# Minibinder variants against a DUF4265 domain-containing protein

The target was a DUF4265 domain-containing protein from Actinomycetes.

Target sequence: MMDTVGEMIKLWFKFVPRPGWLPQDTEGMWATRVGEDTAVVENAAFLQDGVAEGDVVRYTTDADGLHWALERVSASGNCTIRVVPIPSGPLGRDAHAVHQRLAVFGLGGEVFSDAFPMVAFTVPADADLAGVKALLEQGQSDGWWHFEVGCGTPEWWDA

Starting binder: MKELTKEEFKKELEEFLKEMEEFALEYVEEKGDELNEEASLRSIGVLYALIRYGLEDIYEKNHSIDIKESYEKIFSDPDFRVKL

Predicted complex (target, then binder):
């Protein structure tokens, strides 16, 4: 029997804020340890770029016991897409409505809270990337939302 | 933890959002050649409207709010994440 269960840890990332986005320079994410100093990311990123759920990240632990991400060791092949509904648009401030619009693609999503309806989606490599991209672009063109790519893959950009 | 009157909350919220917006706008100006500046300015507008609405909703449920602390905890700490 293989032991596949690792310790769940809170992994902190420090980064340069994305220009024109939120000004925070840190983000915490849940991760599962898979080695002595490596963990698999278990959340979609809201603030930082270049990280996707499922990525394996190396980390260090500081004197206070906080775990800080270093470099990505293995890319999962997943994309991170963030969708922000336009409050005056047809979906209002409704994160569930945003999620429902992409339900045909079977994507999981995350929100901070009911109070802040940005939805972060993990888009796996075997998803209908062209269909997801087309829907996101159409919704942006129609004034439903703004979206951004937090972490893209070559397949995403070629789709 | 002190209660804020509605007027006190609105004043603190405007000051907090103004500081954040000024930072974001200065950063867009500094990175202008590296950014789609128009798209970035539109994104800032929508994001900060949503942050305002969210903090207002929280205040209506709990008048003893620390705005900066609430914002930082909610938007940085994965304990608050909700999977859809």
């Amino acid at each position: 029997m293989m032991d596949t269960v690792g310790e769940m840890i809170k992994l902190w990332f420090k980064f340069v804020p994305r220009p024109g986005w939120l000004p925070q320079d840190t983000e915490g994410m849940w991760a599962t340890r898979v080695g002595e100093d490596t963990a698999v990311v278990e959340n979609a990123a809201f603030l930082q770029d270049g990280v996707a759920e499922g990525d394996v990240v190396r980390y260090t632990t500081d004197a206070d016991g906080l775990h800080w991400a270093l470099e990505r060791v293995s890319a999962s092949g997943n994309c991170t897409i963030r969708v922000v509904p336009i409050p005056s648009g047809p979906l209002g401030r409704d994160a569930h409505a945003v999620h429902q619009r992409l339900a045909v693609f079977g994507l999981g999503g995350e929100v901070f809270s009911d109070a802040f309806p940005m939805v972060a989606f993990t888009v796996p490599a075997d998803a209908d990337l062209a269909g997801v991209k087309a829907l996101l672009e159409q919704g942006q063109s129609d004034g439903w939302w703004h979206f951004e790519v937090g972490c893209g893959t070559p397949e995403w950009w070629d789709a | 933890m002190k209660e804020l009157t509605k007027e006190e909350f609105k004043k603190e919220l405007e000051e907090f959002l103004k500081e954040m917006e000024e930072f974001a706008l200065e950063y867009v100006e500094e990175k202008g050649d590296e950014l789609n500046e128009e798209a970035s300015l539109r994104s800032i507008g929508v994001l900060y409207a949503l942050i305002r609405y969210g903090l207002e909703d929280i205040y209506e449920k709990n008048h003893s709010i620390d705005i900066k602390e609430s914002y930082e905890k909610i938007f940085s700490d994965p304990d608050f994440r909700v999977k859809l």

All structures and binding outcomes described here were computed, not measured.

## The binder's C-terminal loop

In trial 1, the binder mutation I74E ranked lower than the starting sequence. I74 had only grazed target F112 and S113, and the variant could not be placed reliably. Even a light contact beside an aromatic ring may be a poor site for a carboxylate, which prefers to stay hydrated.

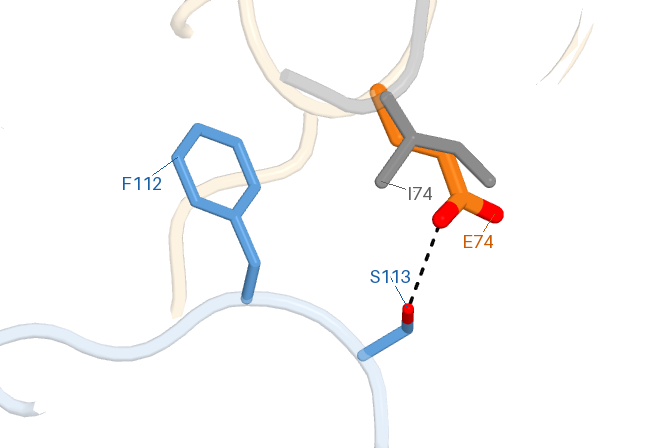
I74E beside target F112 and S113, with the old side chain in gray, the new one in orange and target residues in blue. The close-ups each come from a single predicted structure, whose polar contacts are dashed; a bond that most other predictions lack is treated as absent in the text.

In trial 2, S76H + R81V underperformed in silico, leaving the binding mode uncertain. Binder S76 had made a backbone hydrogen bond with target G28. Binder R81 had formed salt bridges with target E27 and E110, hydrogen-bonded to the backbone of G28 and A44, and rested against N43 and F46. Valine cannot supply that polar network, a plausible cause of the decline, although the histidine may also have contributed.

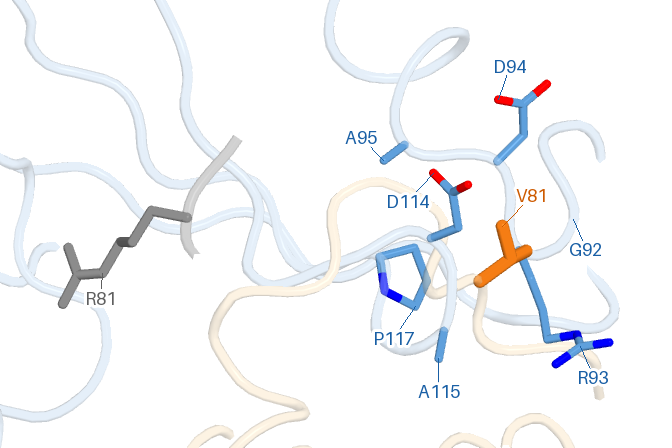
R81V, with the variant laid onto the earlier pose and target R93, D94, D114 and P117 among the residues drawn.

Trial 3, S76V, ranked about level with the parent sequence and was not kept. Valine preserved the backbone bond to target G28 and added a contact with target W12. The serine hydroxyl therefore seemed dispensable, as expected for a bond made through the main chain.

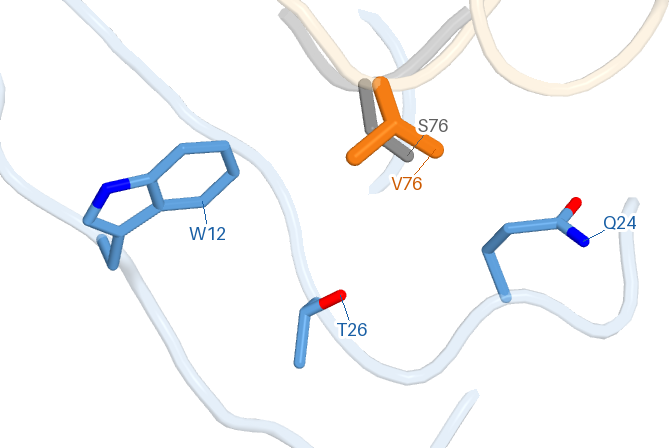
S76V near target W12, Q24 and T26.

With D79L in trial 4, predicted affinity decreased. Binder D79 had formed a salt bridge with target K10, and no dependable complex emerged for the variant. Leucine is similar in size but uncharged, so the loss of that pairing probably mattered.

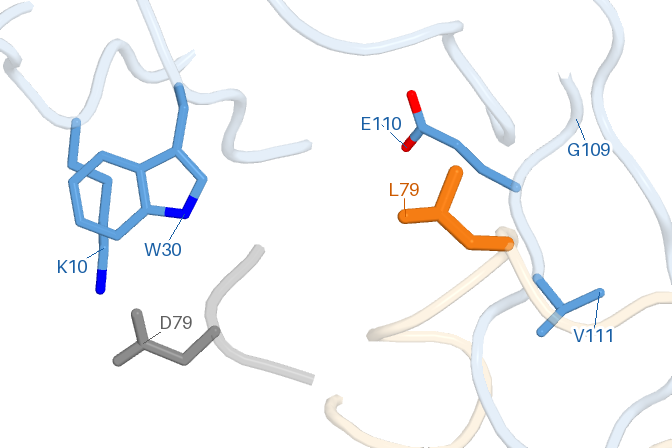
D79L, with the variant laid onto the earlier pose, shown with target K10, W30 and E110.

## Helices 1 and 2 and the target's 17–24 loop

Trial 5, F23Y + I44K, left predicted affinity essentially unchanged, and the parent sequence was retained. Binder Y23 lay against target P23 as phenylalanine had, while K44 only brushed target G20, where isoleucine had been seated. Elsewhere, binder R42 and F75 reached target H146 and L22, respectively, and binder R81 lost its bond to the target G28 backbone. These changes may have offset one another.

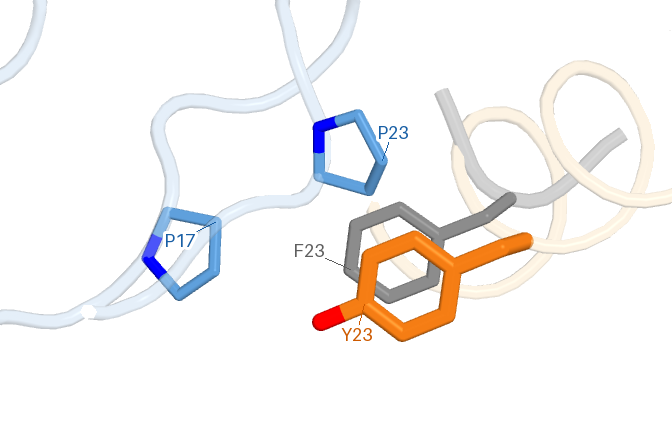
F23Y near target P17 and P23.

In trial 6, L47Y + I51V was inferior by the score. Binder L47 had touched target W21 and V84, and binder I51 had touched target F116. Enlarging one side chain while shortening the other may have upset this hydrophobic fit, but the modelled arrangement was uncertain and the two effects could not be separated.

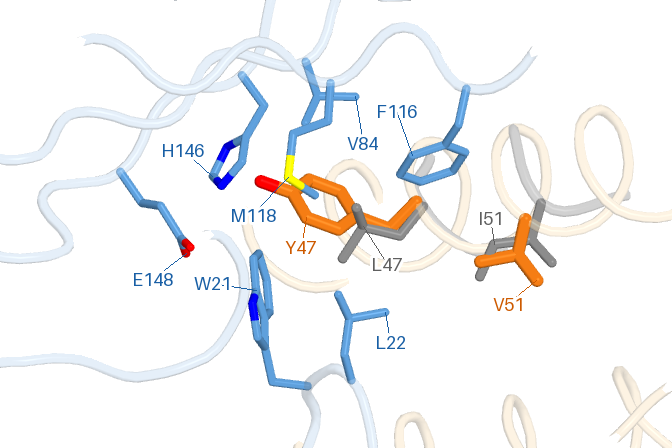
L47Y + I51V among target W21, L22, V84, F116 and M118.

Trial 7, G45K, ranked higher and became the parent sequence. Neither glycine nor lysine held a steady contact with the target, though binder V28 gained one with target P19, and binder F75 with target L22. Direct contacts at position 45 did not explain the result. Lysine favors a helix more than glycine does and may have steadied helix 2.

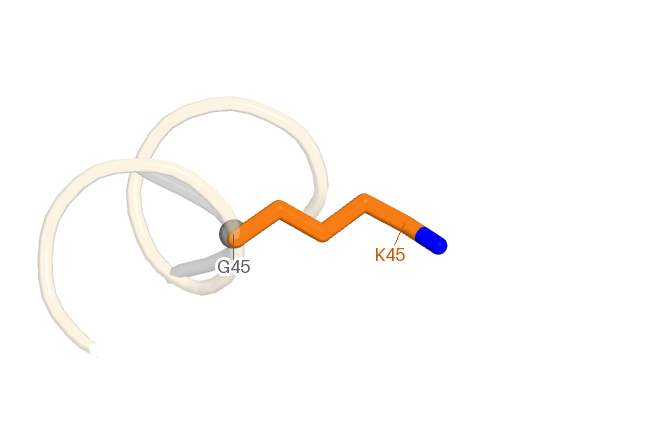
G45K, with no target residue close enough to be drawn.

## Nonpolar contacts from the helices and the C terminus

In trial 8, S43Y + L84Q made the modelled interaction much weaker. Binder S43 had hydrogen-bonded to the backbone of target G20. Binder L84 had nestled among target H99, G109, V111 and V119, with a backbone bond to G109. The variant had no trustworthy placement. Tyrosine may have crowded the first site, glutamine may have been too polar for the second, or both.

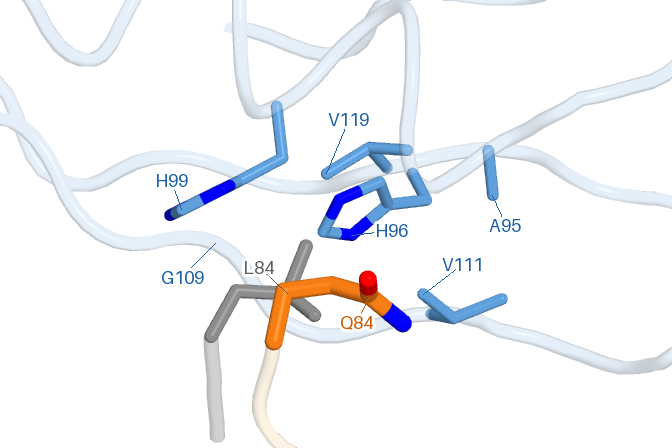
L84Q among target H96, H99, G109, V111 and V119.

M20L, in trial 9, ranked lower than the parent sequence. Leucine still touched target P23, as methionine had, but binder V28 lost its contact with target P19. The branched, less flexible side chain perhaps altered how helix 1 lay along the target loop.

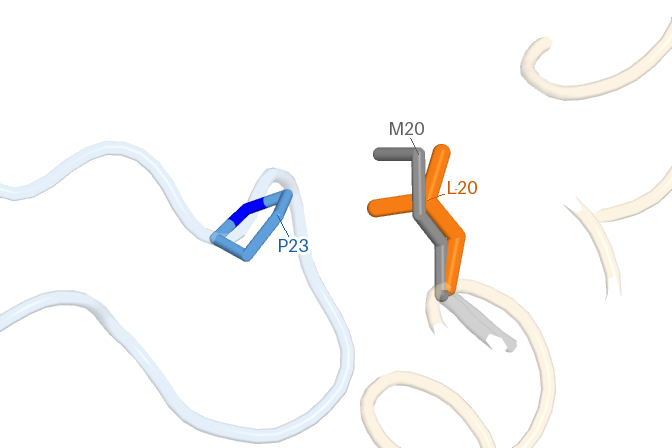
M20L beside target P23.

Trial 10, L50E + L84T, underperformed by a wide margin in silico and gave no well-defined complex. Binder L50 had contacted target V84, P87, R93, F116 and P117, a largely nonpolar patch where burying a glutamate would probably be costly despite the arginine. Threonine also put a shorter, more polar group where binder L84 had met target V111 and V119. Both trials that changed L84 fared badly, but neither changed it alone.

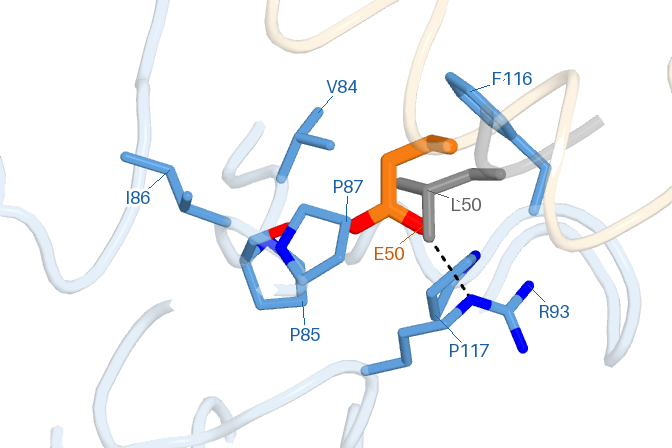
L50E among target V84, P87, R93, F116 and P117.

## The target-facing side of helix 2 and its neighbors

In trial 11, L47Y alone greatly increased predicted affinity and was carried forward. The leucine had touched target W21, L22, V84 and F116. Tyrosine kept W21 and L22, reached M118 and the target's own L47, and hydrogen-bonded to target R82, E148 and the F46 backbone.

The binder also shifted. Its M20 and F23 left target P23 for G20 and P19, its A24 met target G20, and its Y27 lost a bond to the target P17 backbone. The ring apparently filled a pocket that leucine could not fully reach. Trial 6 had both included I51V and lacked G45K, so either difference could account for the opposite result there.

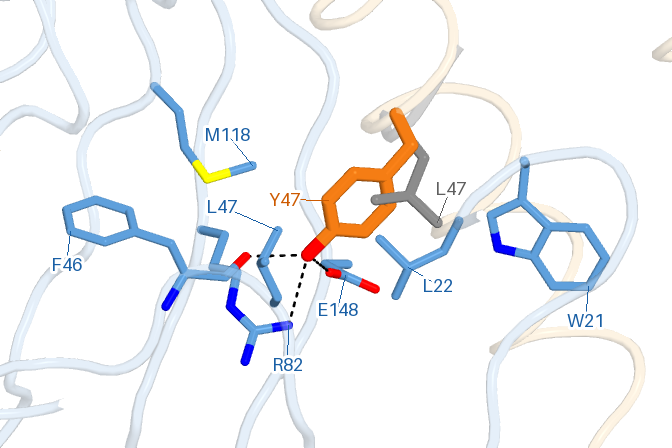
L47Y, with the old binder laid onto the new pose, among target W21, L22, F46, L47, R82, M118 and E148.

Trial 12, Y53W, was comparable to the parent sequence by the score and was not adopted. Tryptophan kept the bond to the target P85 backbone and the contacts with P87, R93 and P117, while exchanging V84 for G92. Binder D57 gained a salt bridge with target R93, and binder A49 met target P87. However, hydrogen bonds from binder R42 to target Q140 and from binder Y47 to target R82 disappeared. Either aromatic side chain seemed to suit this proline-rich surface.

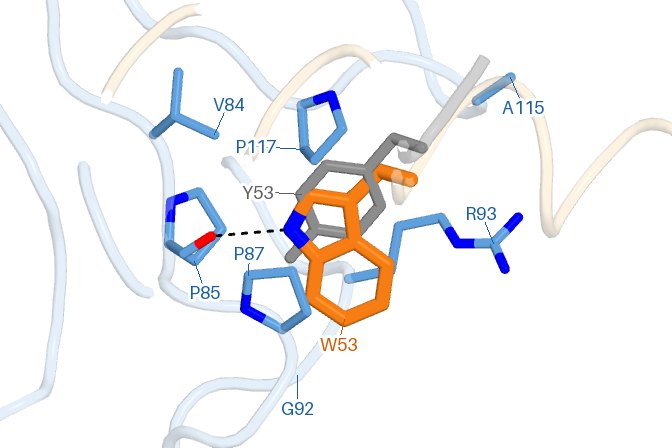
Y53W near target P85, P87, G92, R93 and P117.

K45A, in trial 13, ranked far lower. In the shifted parent complex, binder K45 had leaned on target H146, whereas the alanine variant found no reliable position. Alanine is a good helix former, so helix stability alone was unlikely to explain the value of lysine. Its length or charge probably mattered in this arrangement.

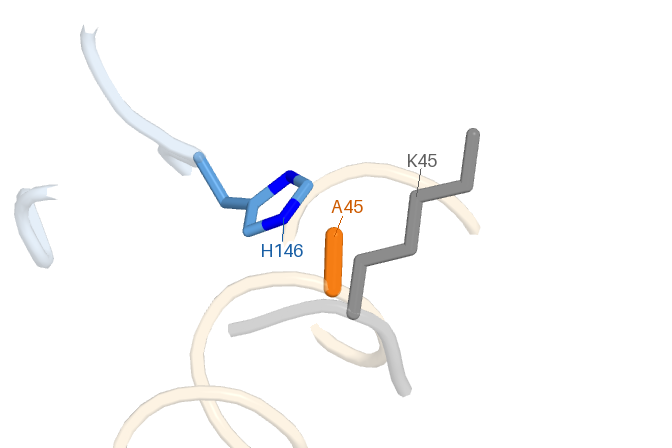
K45A, with the variant laid onto the earlier pose, beside target H146.

In trial 14, F23I + Y47F outperformed the parent sequence in silico and replaced it. Binder I23 retained the contacts with target P19 and G20. Binder F47 kept target W21, L22, L47 and M118 while giving up tyrosine's hydrogen bonds, and binder Y71 gained a bond to the target W21 backbone. Neither mutation could be credited alone, but the result suggested that the ring at position 47 mattered more than its hydroxyl.

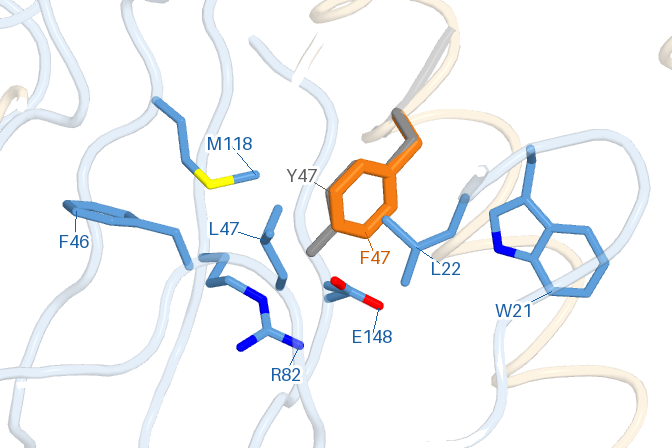
Y47F among target W21, L22, L47, R82, M118 and E148.

With K45A + Y71W in trial 15, predicted affinity decreased sharply, and the bound geometry was unresolved. Binder K45 had contacted target H146, while binder Y71 had touched target P23 and bonded to the W21 backbone. Given trial 13, K45A may have been enough to cause the drop, so the effect of the bulkier tryptophan remained unknown.

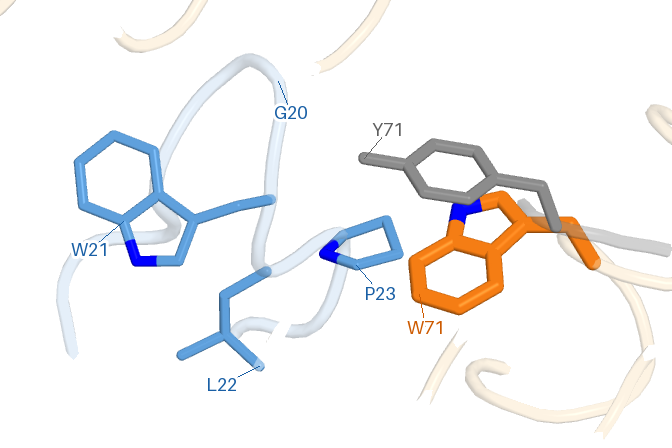
Y71W, with the variant laid onto the earlier pose, near target G20, W21, L22 and P23.

Trial 16, F47W + D57V, was inferior by the score and was not kept. Binder W47 held the same partners as phenylalanine and added a hydrogen bond to target E148, while binder V57 touched target A115 as aspartate had. Binder S40, L50 and F80 gained contacts with target W21, P117 and F112, respectively, but binder Y48, A49 and F75 lost theirs with target G20, V84 and L47. The larger ring may have displaced its neighbors, or removing the charge at position 57 may have been costly. The contacts did not settle which.

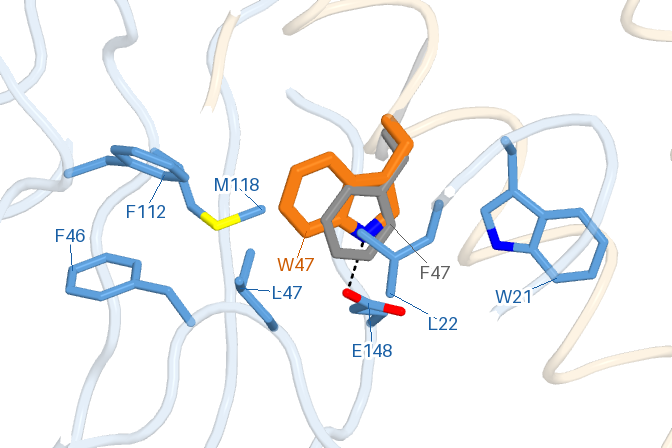
F47W among target W21, L22, L47, F112, M118 and E148.

## The whole interface

The highest-ranked design came from trial 14 and carried F23I + G45K + L47F relative to the start. It ranked far above the starting sequence, and its interface was predicted with confidence.

Final binder: MKELTKEEFKKELEEFLKEMEEIALEYVEEKGDELNEEASLRSIKVFYALIRYGLEDIYEKNHSIDIKESYEKIFSDPDFRVKL

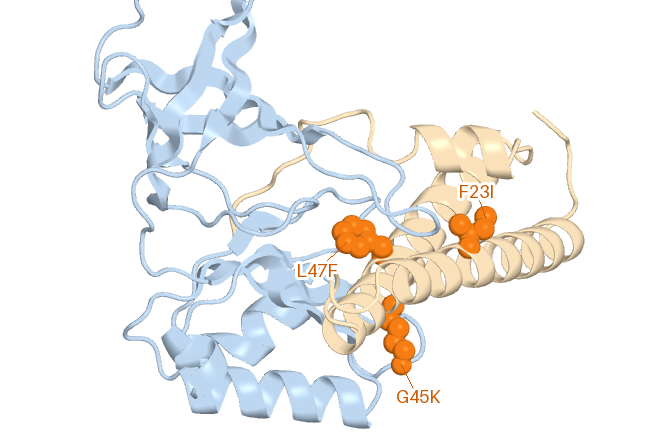
The final complex, with the target in pale blue, the binder in pale orange and the side chains that differ from the start as orange spheres.

The predictions favored an aromatic ring at binder position 47, set against target W21, L22, L47 and M118, together with lysine at position 45 beside target H146. Tyrosine at 47 gave a large gain once that lysine was present, and phenylalanine, paired with binder I23, ranked highest. The best design also kept leucines at 50 and 84 on nonpolar target patches, an aromatic residue at 53, and tyrosine at 71. In the binder's loop, D79 complemented target K10, and R81 complemented target E27 and E110. Support for binder positions 50, 71, 81 and 84 came only from contacts and paired mutations.

Binder positions 23, 44, 53 and 76 tolerated some variation. The predictions disfavored alanine at 45, glutamate at 74, and leucine at 20 or 79. They also disfavored the pairs that put polar residues at 50 or 84, removed R81, shortened I51, or combined tryptophan at 47 with valine at 57.